Client: The target is a bacterial acylphosphatase: MPGTIARRYCFEGKVQGVGFRRVTESVATDFQVTGYVMNKSDGSVEVHAEGPIQEIDHFTARIQETFGAKITRITQELVDPCMFGQFQVTFESSRPEL

The starting antibody Fv is: VH: QVQLQESGAEVMKPGASVKISCKATGYDFTGYTMEWMKQRPGGGLEYIGEIFPQYGVTYYNEKFKGKATFTADTSSNTAYMQLSSLTSEDSAVYYCARDEYDEDYWGQGTTLTVSS VL: DIELTQSPATLSVTPGDSVSLSCRASQSVDYNLHWYQQKSHEPPRLLIKYVSTLQSGIPSRFSGSGSGTDFTLSINSVETEDFGMYFCGQEDNNNWTFGGGTKLEIK

Structure prediction before any mutation:
Amino acid sequence: MPGTIARRYCFEGKVQGVGFRRVTESVATDFQVTGYVMNKSDGSVEVHAEGPIQEIDHFTARIQETFGAKITRITQELVDPCMFGQFQVTFESSRPEL
Amino acid sequence: QVQLQESGAEVMKPGASVKISCKATGYDFTGYTMEWMKQRPGGGLEYIGEIFPQYGVTYYNEKFKGKATFTADTSSNTAYMQLSSLTSEDSAVYYCARDEYDEDYWGQGTTLTVSS
Amino acid sequence: DIELTQSPATLSVTPGDSVSLSCRASQSVDYNLHWYQQKSHEPPRLLIKYVSTLQSGIPSRFSGSGSGTDFTLSINSVETEDFGMYFCGQEDNNNWTFGGGTKLEIK
């Protein structure tokens, strides 16, 4: 799909138990993004977003605005698209290998 | 100090509705998910669902869709769960809970008895 | 739904004994397995999150291990305050499920 990229984000901080996964899933409906959000066993939250780069940037900016200072560090990497059909909460055992 | 204070025990007739409250103190109520659990006699724990009060975002366990409804009042720092169309199978202790990565907090439990 | 099967149903021990409680999942939950303690007339309390992460304020005599489908909660040198119910729980596809519990009681 032309213009579709994929990025994987790791959000660190007080990010579990604060509605991060469900709010992120809800926010994704406002943007042309697919992928997943999941809790990690180290206390971080992973977000995989696929779509036009501008949509991904707006989506992640909305997440940062929502959670503010609860997020203490964000890392990101460009990854190959998996062509997800939707954006959903998932778990580490269900994450596709990339 | 985080505290969750639930409303008192309820005795209800089949077919009625009940609203259980959970008042939060000692933290920013809007910034954390509130979860609801059911525990039957004999110890069985069931997850009912959760609400994120700031946006009213909810998730319901499929078993409880149509049975439970969550709301939150951010002005009073209180979460609510309404249970509708009560049957004897709804008799249980109901907990509100807040979970973090390294700690959890639970209300004291609300005992609901549904009897004819 | 994923079923969690706990064994034994009851474990009778003397303070100072070391014990292991089993939780088996009907399918893999990877590391999404957690342990709770519940004393009589009290709400549950989280002991261990993600198999082995000890929660704040929980004594180091508690530990967890396992992965996939087979999980163990271990208590090294049981103290009198440890008697009560122990539950495993897991979250998968937006749904929590819990085991039936193991009662730890004084011999």

Consultant: Every structure and outcome here is a computed prediction, with no affinity measured.

Client: Numbering each chain sequentially, how would binding shift with HC D99E/LC N94E? HC Asp99 grazes target Gly17, and LC Asn94 hydrogen-bonds to target Arg22.

Consultant: It would probably strengthen, making this the template. HC Glu99 still grazes Gly17, while LC Glu94 forms salt bridges with target Arg21 and Arg22 and meets Val89. An acid beside those arginines plausibly helps, though neither swap is tested alone.

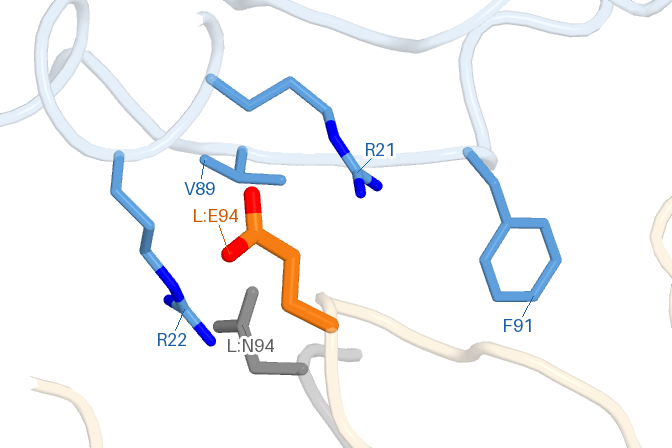
LC N94E near target Arg21, Arg22, Val89 and Phe91, with the old side chain gray, the new orange and the target blue. Only one of the repeated predictions is pictured each time, with dashes for its possible hydrogen bonds; a bond that most other predictions lack is treated as absent in the text.

Client: Suppose LC E91Y/D92W comes next. LC Glu91 pairs with target Arg21, and LC Asp92 rests against target Phe91. What happens?

Consultant: Predicted binding falls sharply, with no reliable placement on the target. Losing the charge pair or adding bulky rings could be responsible.

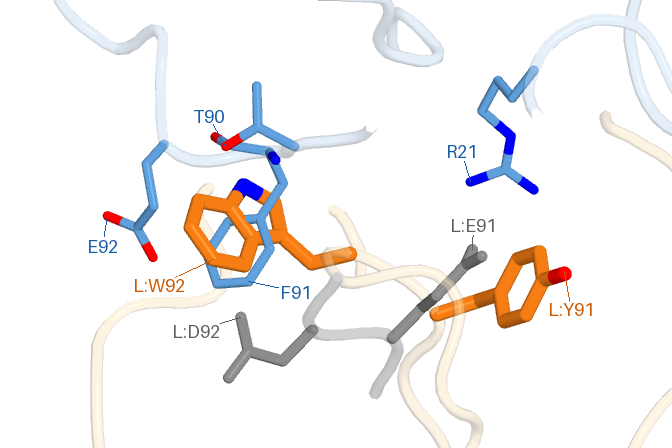
LC E91Y/D92W laid onto the earlier pose, near target Arg21, Phe91 and Glu92.

Client: Would HC Y32S/LC D92N be preferred over the template? HC Tyr32 lies against target Lys14 and Val18, and LC Asp92 against target Phe91.

Consultant: No, the template is predicted to bind better, and the mutant's position is uncertain. Serine offers little of the ring's packing surface, although the lost LC charge may also matter.

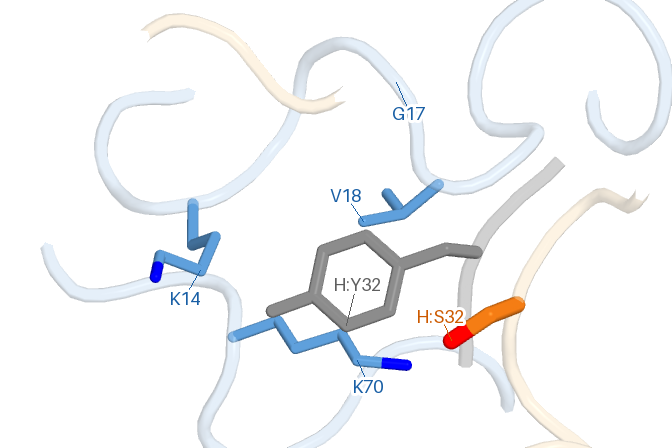
HC Y32S near target Lys14, Val18 and Lys70.

Client: Would binding suffer with HC F52L/Y101W? HC Phe52 covers target Val18, Gly19 and Val23. HC Tyr101 lies along target Ser41 to Gly43, hydrogen-bonding to Ser41's backbone.

Consultant: Yes, in the prediction. HC Leu52 keeps only Val18, and HC Trp101 keeps the packing but loses the bond, suggesting the tyrosine hydroxyl matters. LC Tyr50 also loses its bond to target Gln16, despite new backbone bonds elsewhere.

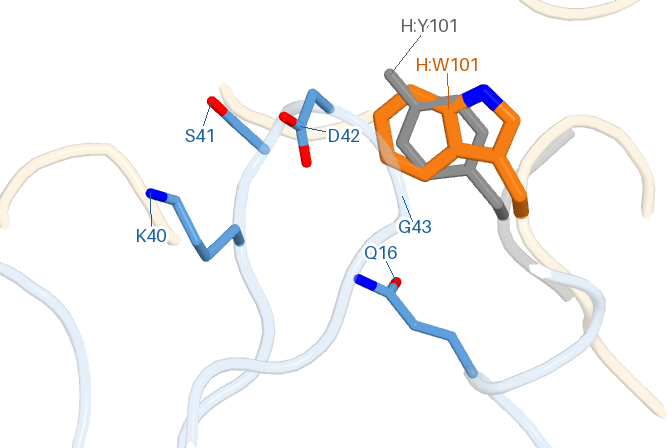
HC Y101W near target Ser41, Asp42 and Gly43.

Client: If only improvements count, does HC E50Y/LC Y31F qualify? HC Glu50 makes a salt bridge with target Arg22, and LC Tyr31 touches target Ser41.

Consultant: It doesn't; computed binding drops steeply, and no convincing complex emerges. Tyrosine cannot replace the salt bridge, and phenylalanine lacks a hydroxyl for this polar patch. Either might hurt.

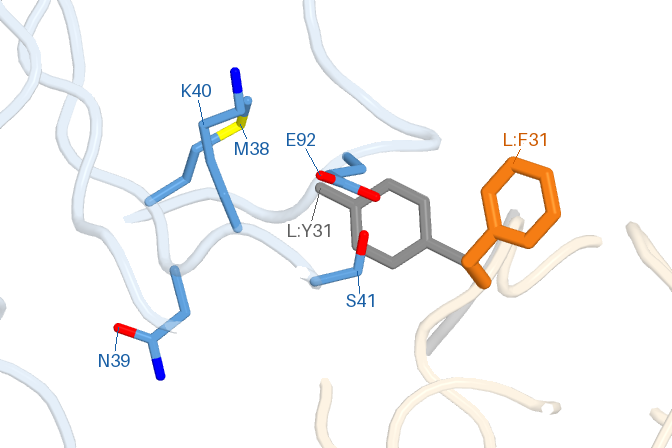
LC Y31F near target Asn39, Lys40 and Ser41.

Client: Does HC Y32L/Y59D do anything to binding? HC Tyr32 meets target Lys14 and Val18, and HC Tyr59 flanks target Arg22.

Consultant: Yes, it is predicted to weaken it greatly, leaving no dependable pose. An acid near arginine sounds attractive, but both swaps remove aromatic faces that may support long, basic side chains.

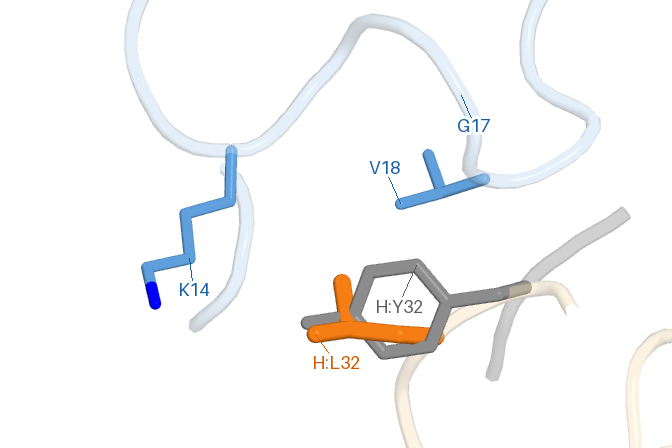
HC Y32L near target Lys14, Gly17 and Val18.

Client: How would binding shift with HC M34I/V57L? HC Met34 has no lasting target contact, and HC Val57 just brushes target Arg22.

Consultant: It would probably strengthen, and both swaps join the template. HC Leu57 reaches target Val23, so its extra length may improve hydrophobic packing on that helix. HC Ile34 makes no steady contact but could contribute indirectly.

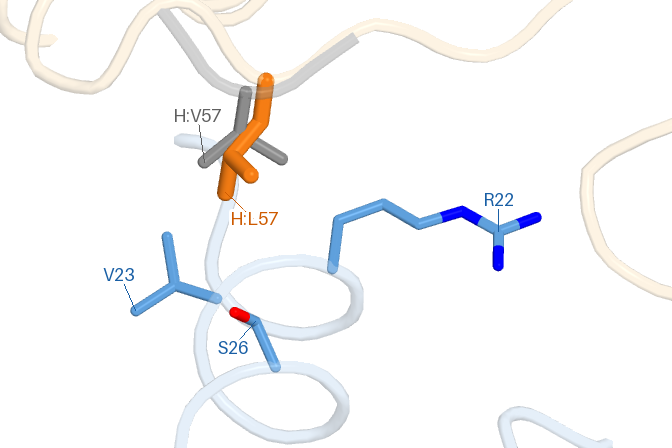
HC V57L near target Arg22, Val23 and Ser26.

Client: What happens with HC Y32D/E50W? HC Tyr32 still sits against target Lys14 and Val18, while HC Glu50 now only skims target Arg22.

Consultant: Expected binding decreases drastically, with no trustworthy arrangement. Aspartate probably suits Val18 poorly, and tryptophan may crowd Arg22. Every mutant lacking HC Tyr32 has fared worse, though always with a second swap.

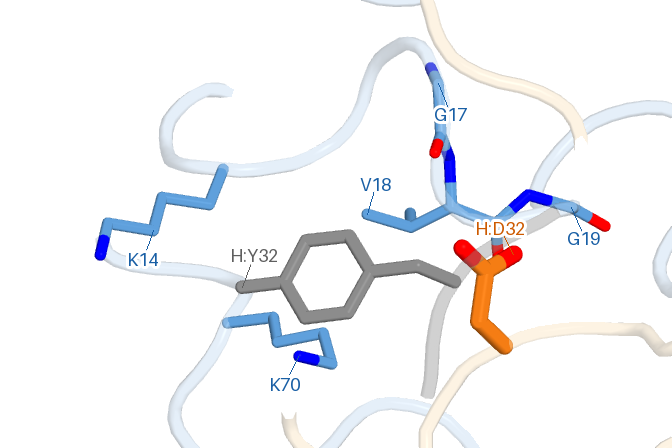
HC Y32D near target Lys14, Val18 and Lys70.

Client: Would HC L57Y/LC D30R be preferred? HC Leu57 contacts target Val23. LC Asp30 touches target Ser93 and sits near the similarly charged target Glu92.

Consultant: No, the template is predicted to bind far better, and the mutant finds no clear pose. Reversing the charge looks sensible, but either larger side chain may not fit.

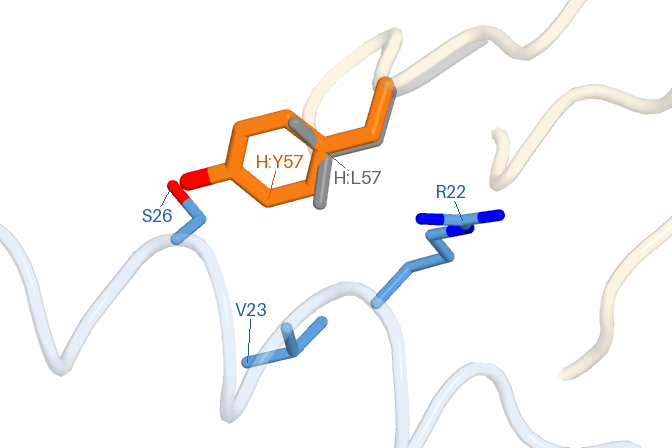
HC L57Y laid onto the earlier pose, near target Arg22, Val23 and Ser26.

Client: Would binding suffer with HC T33S/Y59Q? HC Thr33 hydrogen-bonds to the backbone of target Gly17 and Gly19, and HC Tyr59 leans on target Arg22.

Consultant: Yes, modelled binding suffers. HC Ser33 keeps the Gly17 bond but loses Gly19, and HC Tyr32 leaves target Lys14. HC Gln59 stays against Arg22 and adds a hydrogen bond, apparently without compensating. Threonine's methyl may help orient its hydroxyl.

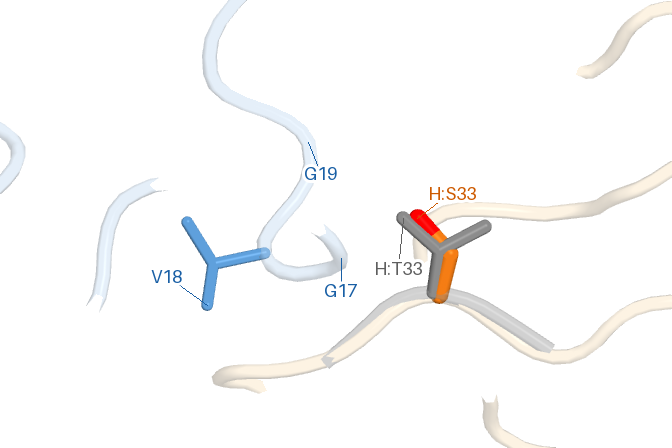
HC T33S near target Gly17, Val18 and Gly19.

Client: Does LC Y50Q/D92L qualify as an improvement? LC Tyr50 hydrogen-bonds to target Gln16 and lies against Lys40 and Ser41; LC Asp92 touches target Phe91.

Consultant: It doesn't; predicted binding goes down. LC Gln50 keeps the bond but loses the packing. LC Leu92 retains Phe91 and adds a backbone bond to target Arg21. The HC gains contacts at target Arg22 and Thr66 but loses some at Lys14, Gly17 and Val18, suggesting a less favorable seating.

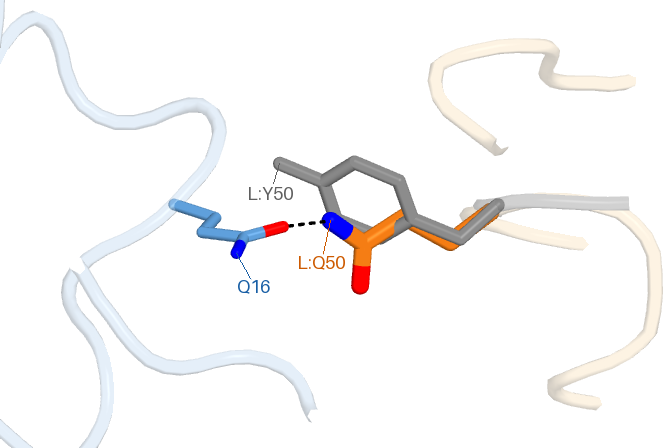
LC Y50Q near target Gln16, with the old binder laid onto the new pose.

Client: Does HC F52L/LC D30S do anything? HC Phe52 covers target Val18, Gly19 and Val23, and LC Asp30 still neighbors target Glu92.

Consultant: Yes, it is predicted to strengthen binding, so this becomes the template. HC Leu52 only grazes those residues, and LC Tyr50 loses target Lys40, but LC Ser30 settles against Glu92. Relieving repulsion without arginine's bulk is a plausible reason. F52L also appeared in a weaker mutant, so its own contribution is unclear.

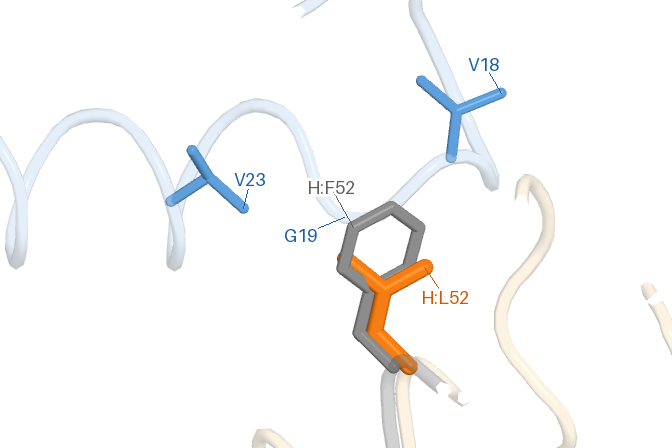
HC F52L near target Val18, Gly19 and Val23.

Client: How would binding shift with HC G31D/LC N95V? HC Gly31 lightly touches target Val18 and Lys70; LC Asn95 has no steady contact.

Consultant: It would likely weaken. HC Asp31 gains a salt bridge with Lys70, and LC Val95 stays clear of the target. Amid other rearrangements, HC Tyr32 loses Lys70, LC Asp92 its bond to target Ser93, and LC Glu94 its contact with target Phe91. These losses may outweigh the gains.

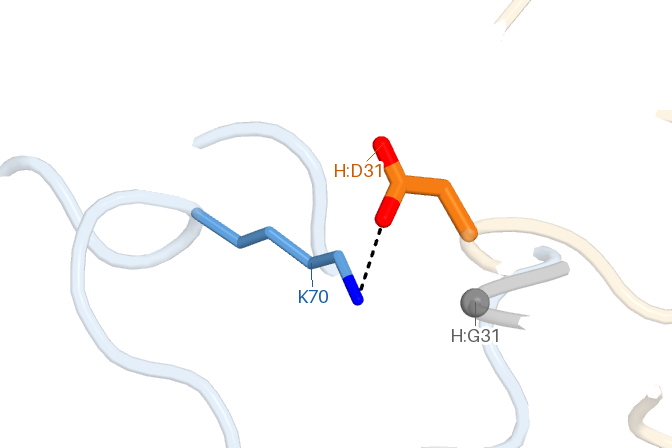
HC G31D near target Lys70.

Client: And what happens with LC Y31F/Y50G? LC Tyr31 now grazes target Glu92, while LC Tyr50 bonds to target Gln16 and rests on Ser41.

Consultant: Predicted binding decreases severely, and the pose is unresolved. Glycine can supply neither the side-chain bond nor the packing. Y31F has appeared in another much weaker mutant, so it may share the blame.

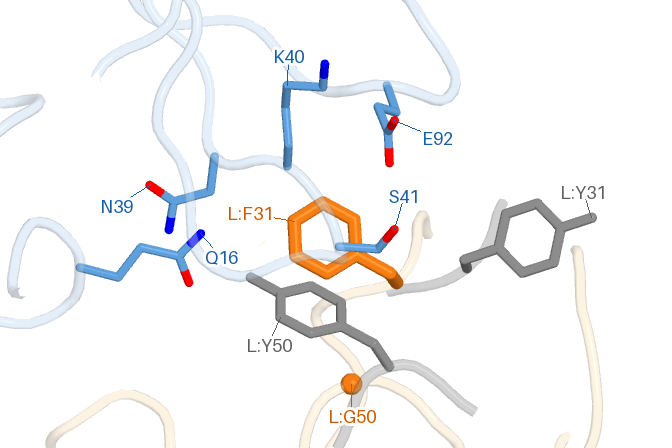
LC Y31F/Y50G near target Gln16, Lys40, Ser41 and Glu92.

Client: Would LC V29I/T53K be preferred? Neither LC Val29 nor LC Thr53 contacts the target consistently.

Consultant: No; they are predicted to bind about equally, so the template stays. LC Ile29 just brushes target Ser93, and LC Lys53 makes no steady contact. Both probably lie too far out to matter much.

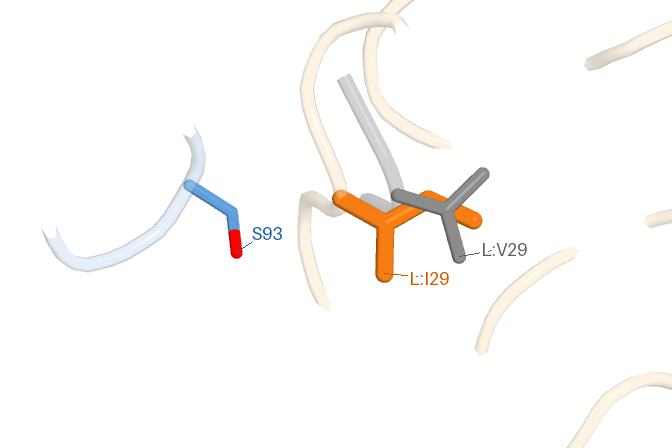
LC V29I near target Ser93.

Client: Which design is best overall?

Consultant: The one carrying HC M34I/F52L/V57L/D99E and LC D30S/N94E. It is predicted to bind far better than the start, with moderate confidence in its interface.

Its sequence is: VH: QVQLQESGAEVMKPGASVKISCKATGYDFTGYTIEWMKQRPGGGLEYIGEILPQYGLTYYNEKFKGKATFTADTSSNTAYMQLSSLTSEDSAVYYCAREEYDEDYWGQGTTLTVSS VL: DIELTQSPATLSVTPGDSVSLSCRASQSVSYNLHWYQQKSHEPPRLLIKYVSTLQSGIPSRFSGSGSGTDFTLSINSVETEDFGMYFCGQEDNENWTFGGGTKLEIK

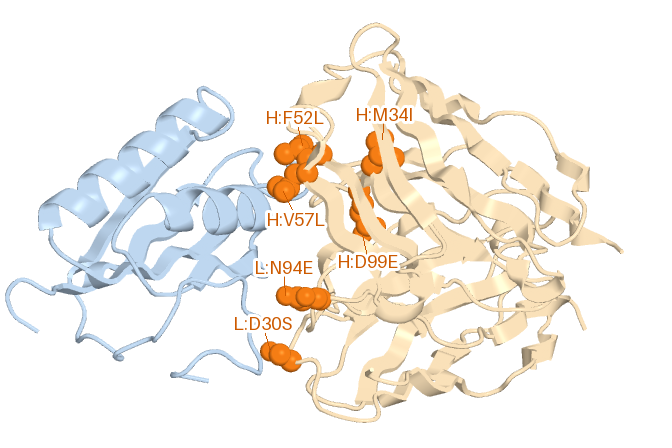
The final complex, with the target pale blue, the binder pale orange and side chains that differ from the start as orange spheres.

Client: What does this target want from a binder?

Consultant: The predictions favor acids facing its basic residues: HC Glu100 at target Lys14 and LC Glu91 at target Arg21. LC Glu94 is also retained, although it ends up against target Phe91 without its earlier salt bridges.

They favor tyrosines for packing and hydrogen bonds: HC Tyr32 against target Lys14, Val18 and Lys70, HC Tyr101 and LC Tyr50 around target Ser41, and HC Tyr55 and Tyr59 at target Val23 and Arg22 respectively. HC Thr33 suits the backbone at target Gly17, a medium-sized hydrophobic side chain at HC 57 suits target Val23, and a small neutral one at LC 30 suits target Glu92.

They disfavor stripping out interface tyrosines, putting bulky rings at HC 50 or LC 91 and 92, and gaining a polar bond at the expense of existing contacts. Since the swaps came in pairs, each single-position preference remains an inference.